# A nanobody against propanediol dehydratase reactivation protein

Target, propanediol dehydratase reactivation protein: MESNHNLPAIVITTLGCHISEWQHVLLGIEEEGIPWVVQEQEAGEVIYQAWLAASRSPLLVGIACDREKLIVHYKNLPHQRRFLR

Starting nanobody, numbered sequentially along the chain: QVQLVESGGGLVQAGGSLRLSCAASGRTLSRYVMGWFRQAPGKERESVAAINLRDGGTHYADSVKGRFTISRDNSKNTVYLQMNSLKPEDTAVYYCAALDLTNIAYSADYDYWGQGTQVTVSS

Predicted structure:
Amino acid sequence: MESNHNLPAIVITTLGCHISEWQHVLLGIEEEGIPWVVQEQEAGEVIYQAWLAASRSPLLVGIACDREKLIVHYKNLPHQRRFLR
Amino acid sequence: QVQLVESGGGLVQAGGSLRLSCAASGRTLSRYVMGWFRQAPGKERESVAAINLRDGGTHYADSVKGRFTISRDNSKNTVYLQMNSLKPEDTAVYYCAALDLTNIAYSADYDYWGQGTQVTVSS
């Protein structure tokens, strides 16, 4: 249970990488004033993990990344965004 | 507390079909993601299909798209995996798992797991 979360957040799942490797994406999110939370895993498939992260997000936005790519999934929208590192 | 029991596994020839069931007890799953995973001997466990029971959204691994369909029956608190056009490489123990969507933890692991059901596809 995450008792200290008072605001909706996007969910970011990292797969065998540290979120600092995607600092430019984080800066964009923070510039918009959007709260975010990171969940770490050793491995996984990025597209599935982005879908799952969106399912967990109160803001309906999920992000998953590995060392090569980052996927943004917008729940209830017809598109995904892919970023290459 | 949620308990998950898989059933419907067995032996089938290549090209055949099986339907797996995951019966849940303990609480209603309307705010869960339900996932099917599989693990073959000597291999890592992998996601096969998932369904968001809040809104009906689904996701499939590329290796099973067009062959497998995940579905639900809320009247029976049960989730299904219809597996068509089975191949020998689909041979594995299949697990059902449940993730509570109201809990944002720093881990992405599913909260509850079943014991698994064996699927064997012969050539």
């Amino acid at each position: 249970m995450e008792s200290n979360h008072n605001l909706p957040a996007i969910v970011i799942t990292t797969l065998g990488c540290h979120i600092s490797e995607w600092q430019h994406v984080l800066l964009g999110i923070e510039e918009e004033g959007i709260p975010w939370v990171v969940q770490e895993q050793e491995a996984g498939e990025v597209i599935y993990q982005a879908w799952l992260a969106a399912s967990r997000s109160p803001l309906l936005v999920g992000i998953a990344c590995d060392r090569e790519k980052l996927i943004v999934h917008y729940k209830n929208l017809p598109h995904q965004r892919r970023f290459l590192r | 507390q949620v308990q998950l029991v898989e059933s419907g596994g067995g032996l089938v020839q290549a090209g055949g079909s099986l339907r797996l069931s995951c019966a849940a007890s303990g609480r209603t799953l309307s705010r869960y993601v339900m996932g099917w995973f599989r693990q073959a001997p000597g291999k890592e466990r992998e996601s096969v299909a998932a369904i968001n029971l809040r809104d009906g959204g689904t996701h499939y691994a590329d290796s099973v798209k067009g062959r497998f369909t995940i579905s639900r029956d809320n009247s029976k608190n049960t989730v299904y995996l219809q597996m068509n056009s089975l191949k020998p490489e689909d041979t594995a123990v299949y697990y059902c798992a449940a993730l509570d969507l109201t809990n944002i933890a720093y881990s992405a692991d599913y909260d509850y797991w079943g014991q698994g059901t064996q699927v064997t596809v012969s050539s």

All structures and binding outcomes here were predicted by computer, and none was measured.

## CDR3 and the target's Y48 and R56

Step 1, D55N+S107E+Y110R, left the binder's predicted hold on the target far looser than that of the reference, which was the starting design. In the reference, binder D55 formed a salt bridge with target K75, S107 made a backbone hydrogen bond to target R56, and Y110 hydrogen-bonded to target Y48. The variant could not be placed reliably. Losing the charge pair and the tyrosine could both have hurt, but their effects were inseparable.

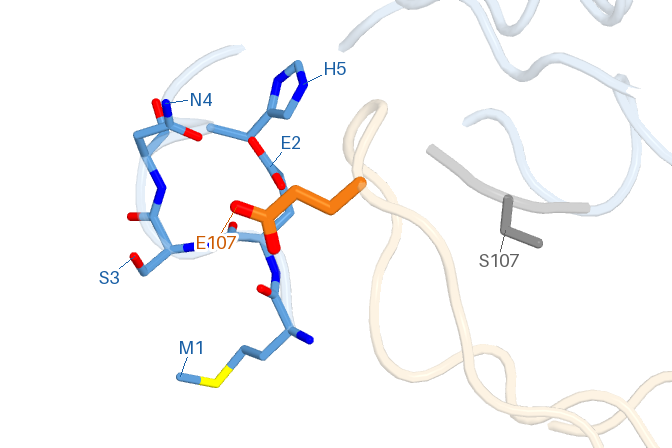
S107E laid onto the earlier pose near target M1 to H5, with the old side chain gray, the new one orange and target residues blue. Each close-up shows one of several predicted models, with close polar atoms joined by dashes; a bond that most other predictions lack is treated as absent in the text.

For L99V+A108G+Y110W, in step 2, computed affinity declined sharply. Binder L99 had rested against target L52 and R56, and A108 against target Q39 and Q41. Trimming both removed packing surface, while tryptophan replaced the Y110 hydroxyl with a bulkier ring. No trustworthy pose emerged to show which mattered.

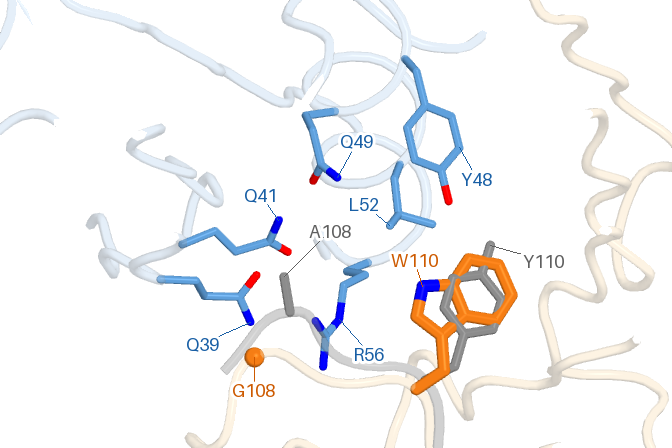
A108G and Y110W laid onto the earlier pose, with target Q39, Q41, Y48, L52 and R56.

With S107R, in step 3, the modelled binder held the target about as firmly as the reference did. Arginine kept the bond to target R56, as one might expect of a contact made through the backbone. Binder T58 also picked up a backbone hydrogen bond to target W51, without evident benefit, and the reference stayed.

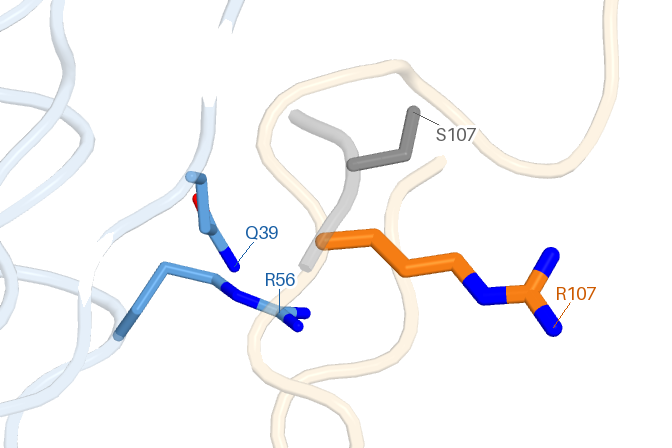
S107R with target Q39 and R56.

Relative to the reference, L101I in step 4 did not appreciably alter the predicted association. The binder's leucine had lain against target S55 and R56, whereas isoleucine, which branches closer to the backbone, only grazed them. Snug packing here seemed dispensable, though the change was not kept.

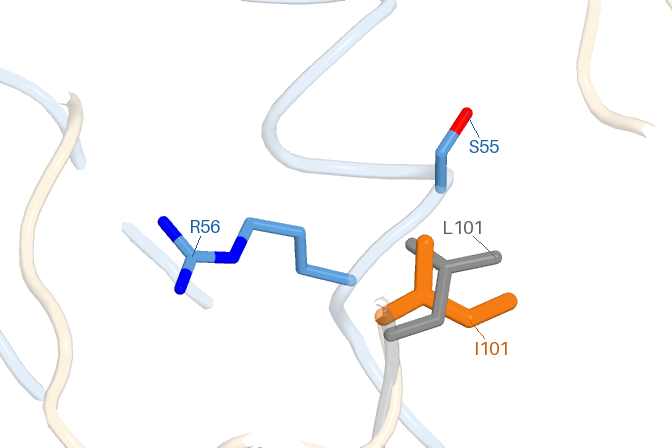
L101I with target S55 and R56.

## The loops around W51 and Q39

Changed by T58W+H59S+A108N in step 5, the binder was expected to bind less strongly, and its position became uncertain. Binder T58 had only skimmed target W51, but H59 had nestled against target I47, Y48 and W51 together. Serine is too small to cover that hydrophobic patch, making H59S a plausible culprit. The added bulk at 58, or a polar amide replacing A108 beside target Q39 and Q41, could also have contributed.

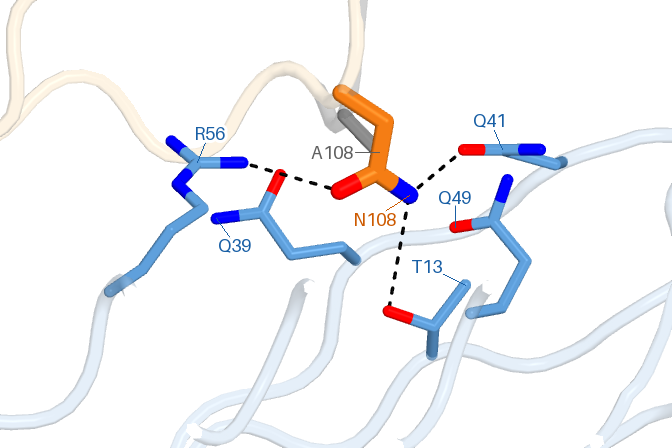
A108N with target Q39, Q41, Q49 and R56.

Step 6, I104F+Y106F+S107D, left the predicted hold essentially as it was. Binder I104 had been only loosely near the target, and phenylalanine reached target H5, V11 and R56. Meanwhile, position 106 traded its main-chain pairing with target E40 for a backbone bond to Q39, and D107 lost the bond to target R56. Gains and losses may have cancelled, and the reference stood.

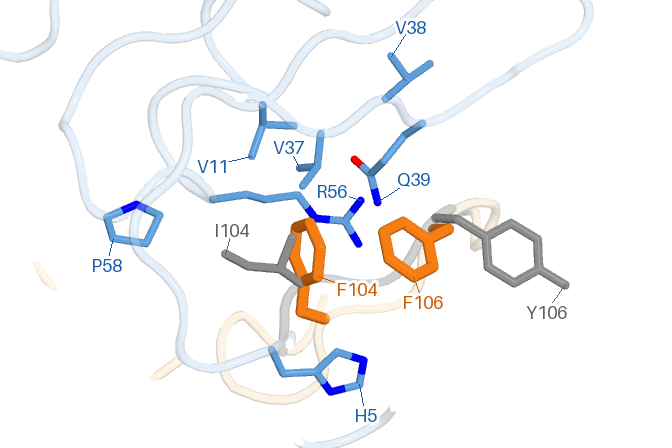
I104F and Y106F with target H5, V11, V37, V38, Q39 and R56.

For V33L, the CDR1 change in step 7, modelled affinity held steady. Leucine contacted target W51 and L52 just as valine had. However, binder N52 lost its packing with target W51, and binder L99 with target L52. The larger side chain seemed to displace its neighbours' contacts, and it was not adopted.

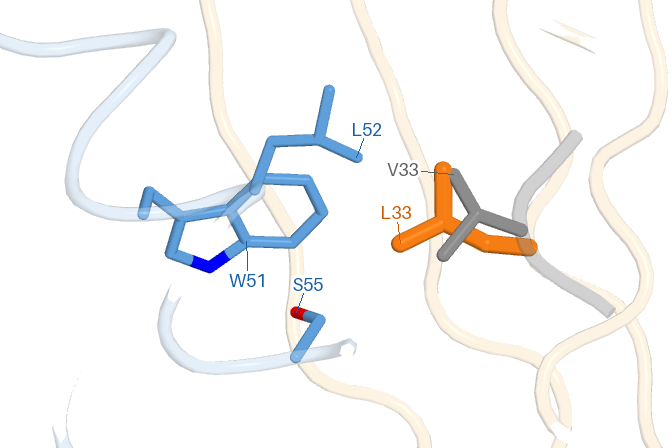
V33L with target W51, L52 and S55.

With G57T, in step 8, the binder was predicted to hold the target about as firmly as before. Like glycine, threonine merely brushed target W51, and binder A105 lost its backbone bond to target Q39. Position 57 apparently had room for a side chain, but this one added nothing and was left behind.

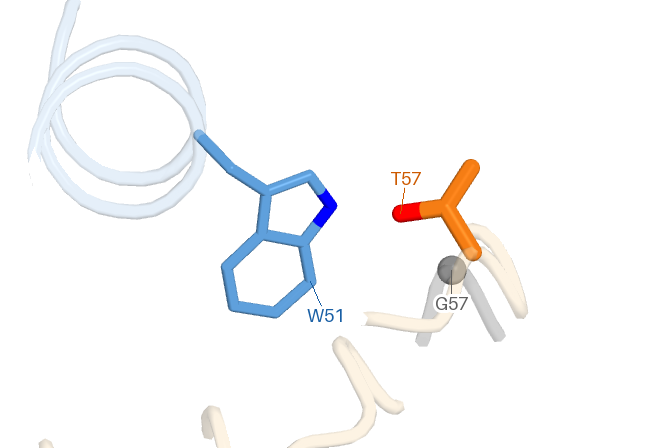
G57T with target W51.

In step 9, A50Q+T58A+A105V weakened the computed association relative to the reference and gave no dependable pose. Binder A50 had sat directly against target W51, where a long, polar glutamine might not fit. T58 had little contact to lose, and A105 had bonded to target Q39 through its backbone. Crowding at 50 was a reasonable suspicion, though never tested alone.

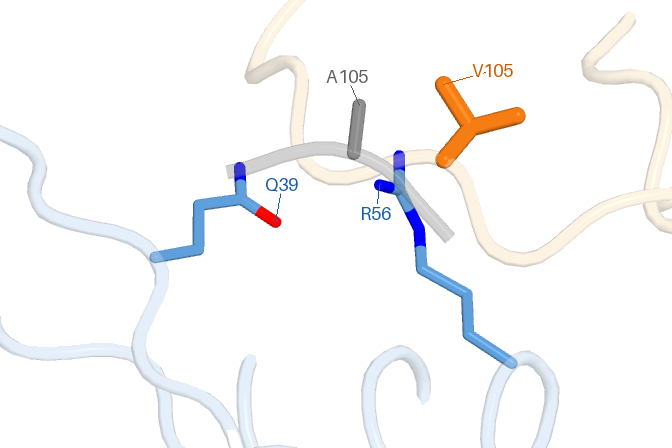
A105V with target Q39 and R56.

Carrying A105Y+A108Y+Y110F in step 10, the binder was expected to bind less strongly. The new tyrosines did find surfaces, Y105 on target V37 and Y108 on target E40 and Q41, but the backbone bond from 105 to target Q39 disappeared. Lacking a hydroxyl, F110 lost the hydrogen bond to target Y48 and hardly reached it. The extra aromatic packing apparently could not repay the lost polar contacts.

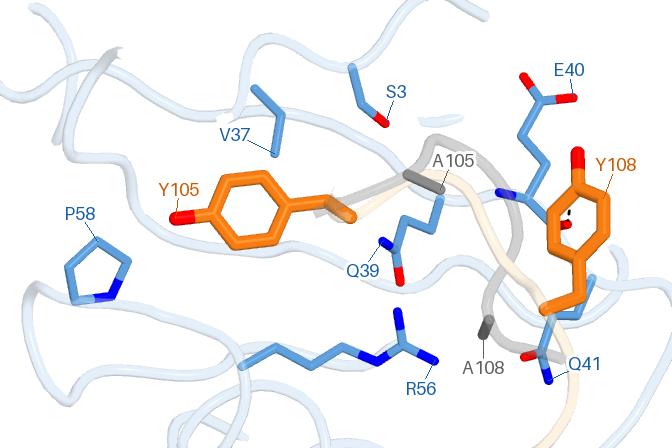
A105Y and A108Y with target V37, Q39, E40, Q41 and R56.

## CDR3 and CDR2 along S55 and R56

Step 11, N103D, left the modelled hold much as it was. Binder position 103 kept its backbone hydrogen bond to target R56, and the aspartate formed no salt bridge with that arginine. The backbone bond from binder T58 to target W51 reappeared, again without a gain.

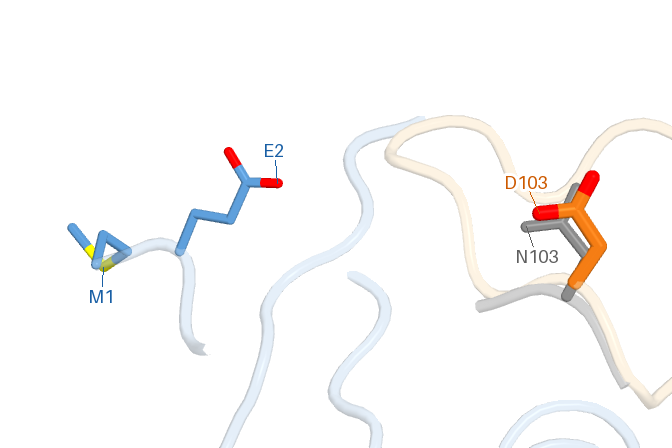
N103D with target M1 and E2.

For N103I, in step 12, predicted affinity also held steady. Even a hydrophobic side chain preserved the backbone bond to target R56. With amide, acid and hydrocarbon faring alike, position 103 seemed to contribute through its main chain. Neither replacement was carried forward.

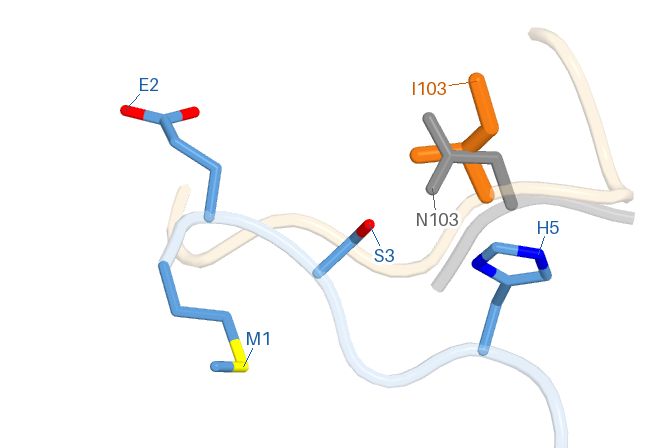
N103I with target M1, E2, S3 and H5.

With N52Q+R54W+A105E, in step 13, the binder was computed to hold the target far less firmly, and no clear docking position remained. Binder N52 had touched target W51 while hydrogen-bonding to target S55, a fit that one more methylene could spoil. R54 had made only glancing contact with target S55, and A105 had supplied the backbone bond to target Q39. A large ring or a new charge at those sites might equally have interfered.

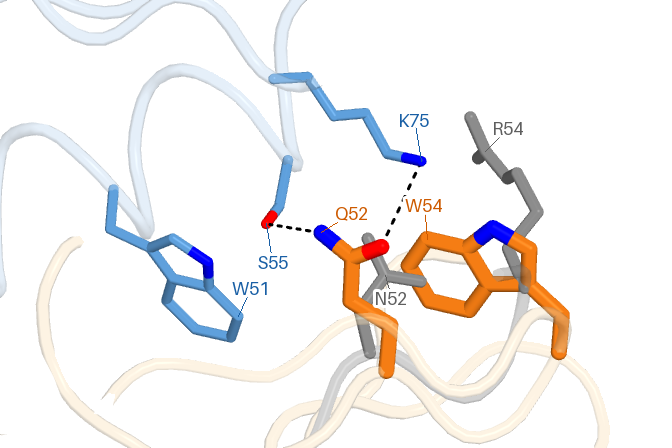
N52Q and R54W with target W51, S55 and K75.

Relative to the reference, R54P+L101I+Y106S in step 14 made little difference to the predicted association. Binder P54 had no persistent contact, I101 again only skirted target S55 and R56, and S106 lost the main-chain pairing with target E40. That so much could go without cost suggested these side chains were secondary. The reference was retained.

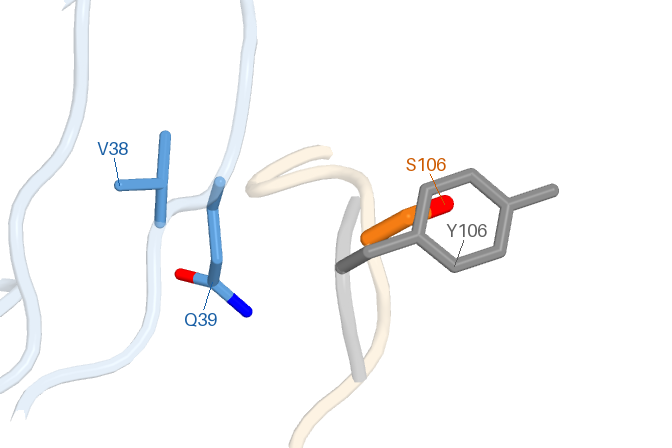
Y106S with target V38 and Q39.

Changed by D55Q+T58W+Y110L in step 15, the binder was expected to bind far less strongly and could not be positioned with any assurance. Glutamine removed the charge that paired with target K75, leucine could not hydrogen-bond to target Y48, and tryptophan added bulk near target W51. As in step 1, binder D55 and Y110 were lost together, which implicated the pair without separating them.

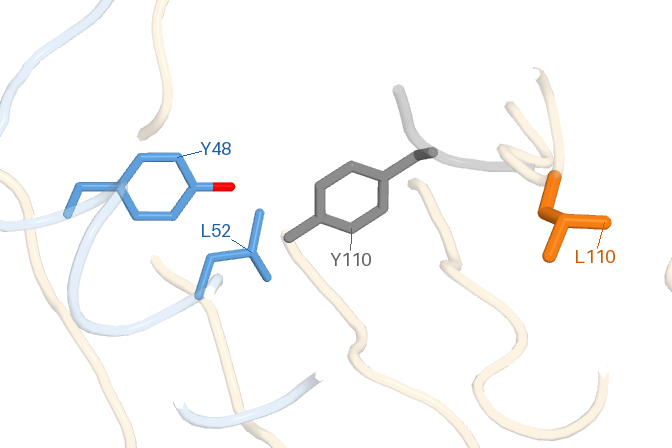
Y110L laid onto the earlier pose, with target Y48 and L52.

Step 16, L99T+L101I+S107R, left the predicted hold tighter, and all three changes passed into a new reference. Where binder L99 had offered only packing against target L52 and R56, threonine hydrogen-bonded to R56. I101 lay lightly beside target S55 and R56, while R107 gave up the backbone bond to target R56 and hovered near Q39, E40 and E42. Framework residue F37 also came against target Y48.

L101I and S107R had each been neutral alone, so the threonine hydroxyl was an attractive explanation. Still, L99T was never isolated, and the three may have worked together.

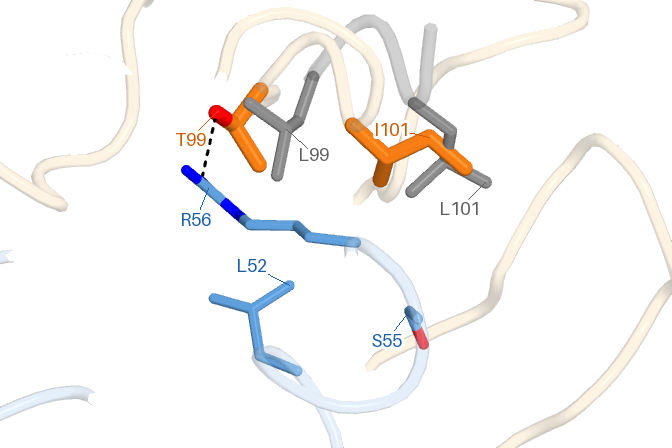
L99T and L101I with target L52, S55 and R56.

## CDR2 beside K75

For D55L+G57T+D109S, in step 17, computed affinity fell steeply from the new reference. Binder L55 could lean on target K75 but not pair with its charge, although T57 hydrogen-bonded to that lysine. S109 gained a backbone bond to target R56, and binder N52 a bond to target S55. Against this, hydrogen bonds from binder R54, A105 and Y106 to target S55, Q39 and E40, respectively, were lost.

G57T had been harmless in the starting design, so suspicion fell on the two lost aspartates, particularly D55 with its salt bridge.

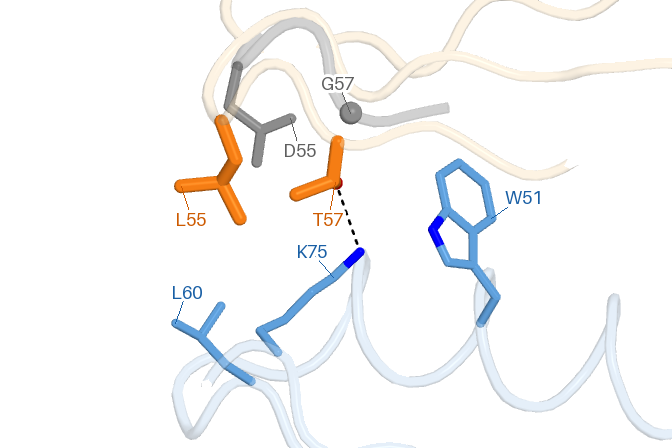
D55L and G57T with target W51, L60 and K75.

With G57D, in step 18, the modelled binder held the target more firmly, and the change was kept. Glycine had scarcely reached target W51. Aspartate lay against it, hydrogen-bonded to it and formed a salt bridge with target K75. Since threonine alone had brought no gain here, the benefit probably came from a carboxylate able to serve both the indole NH and the lysine.

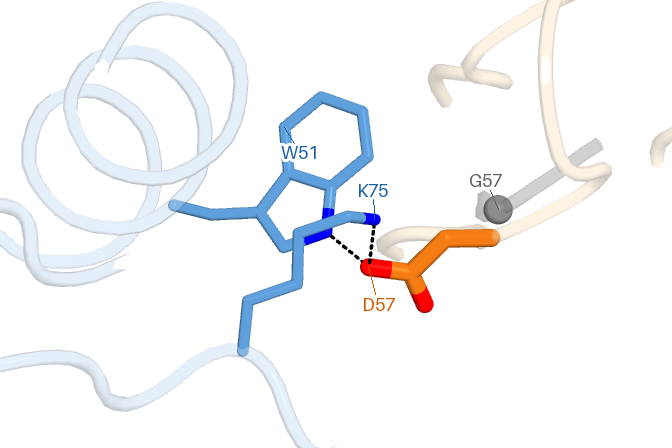
G57D with target W51 and K75.

## The assembled interface

The best design combined G57D+L99T+L101I+S107R. It was predicted to bind far better than the start, with moderate confidence in the modelled interface.

Final nanobody: QVQLVESGGGLVQAGGSLRLSCAASGRTLSRYVMGWFRQAPGKERESVAAINLRDGDTHYADSVKGRFTISRDNSKNTVYLQMNSLKPEDTAVYYCAATDITNIAYRADYDYWGQGTQVTVSS

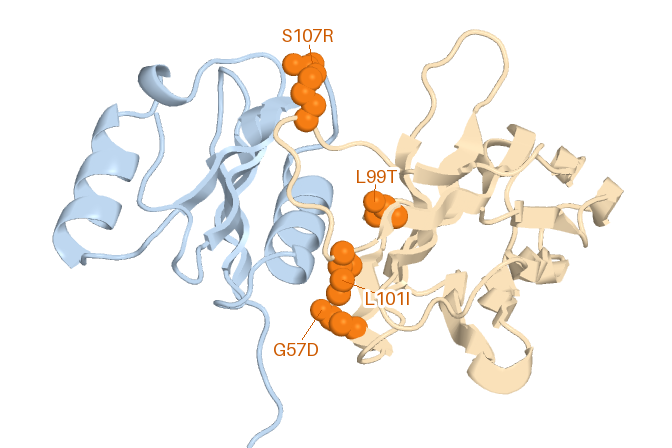
The whole final complex, with the target pale blue, the binder pale orange and the side chains that differ from the start as orange spheres.

The predictions favored a close fit around the target's helical patch of I47, Y48, W51 and L52. Compact binder residues V33, A50 and N52 surrounded W51, H59 spanned I47, Y48 and W51, and F37, S47 and Y110 met Y48. Tyrosine looked the safest choice at 110, offering both a ring and a hydrogen bond. Every variant that replaced it was predicted to bind more weakly, though always alongside other changes.

At the edges, the models favored matched polar groups: aspartates at binder 55 and 57 for target K75, and a small hydroxyl-bearing residue at 99 for target R56. The clearest evidence was for D57, the only gain from a single change. Binder 103, 105 and 106 met target Q39 and E40 largely through the backbone, and R107 formed a salt bridge with target E40 in the final model. Positions 101, 103, 104, 106 and 107 tolerated varied side chains. Binder E46 remained near the like charge of target E45, an untested liability.

The predictions argued against combinations that neutralized binder D55, replaced Y110, shrank H59 or enlarged A50 or N52, and against adding aromatic bulk at the expense of existing hydrogen bonds.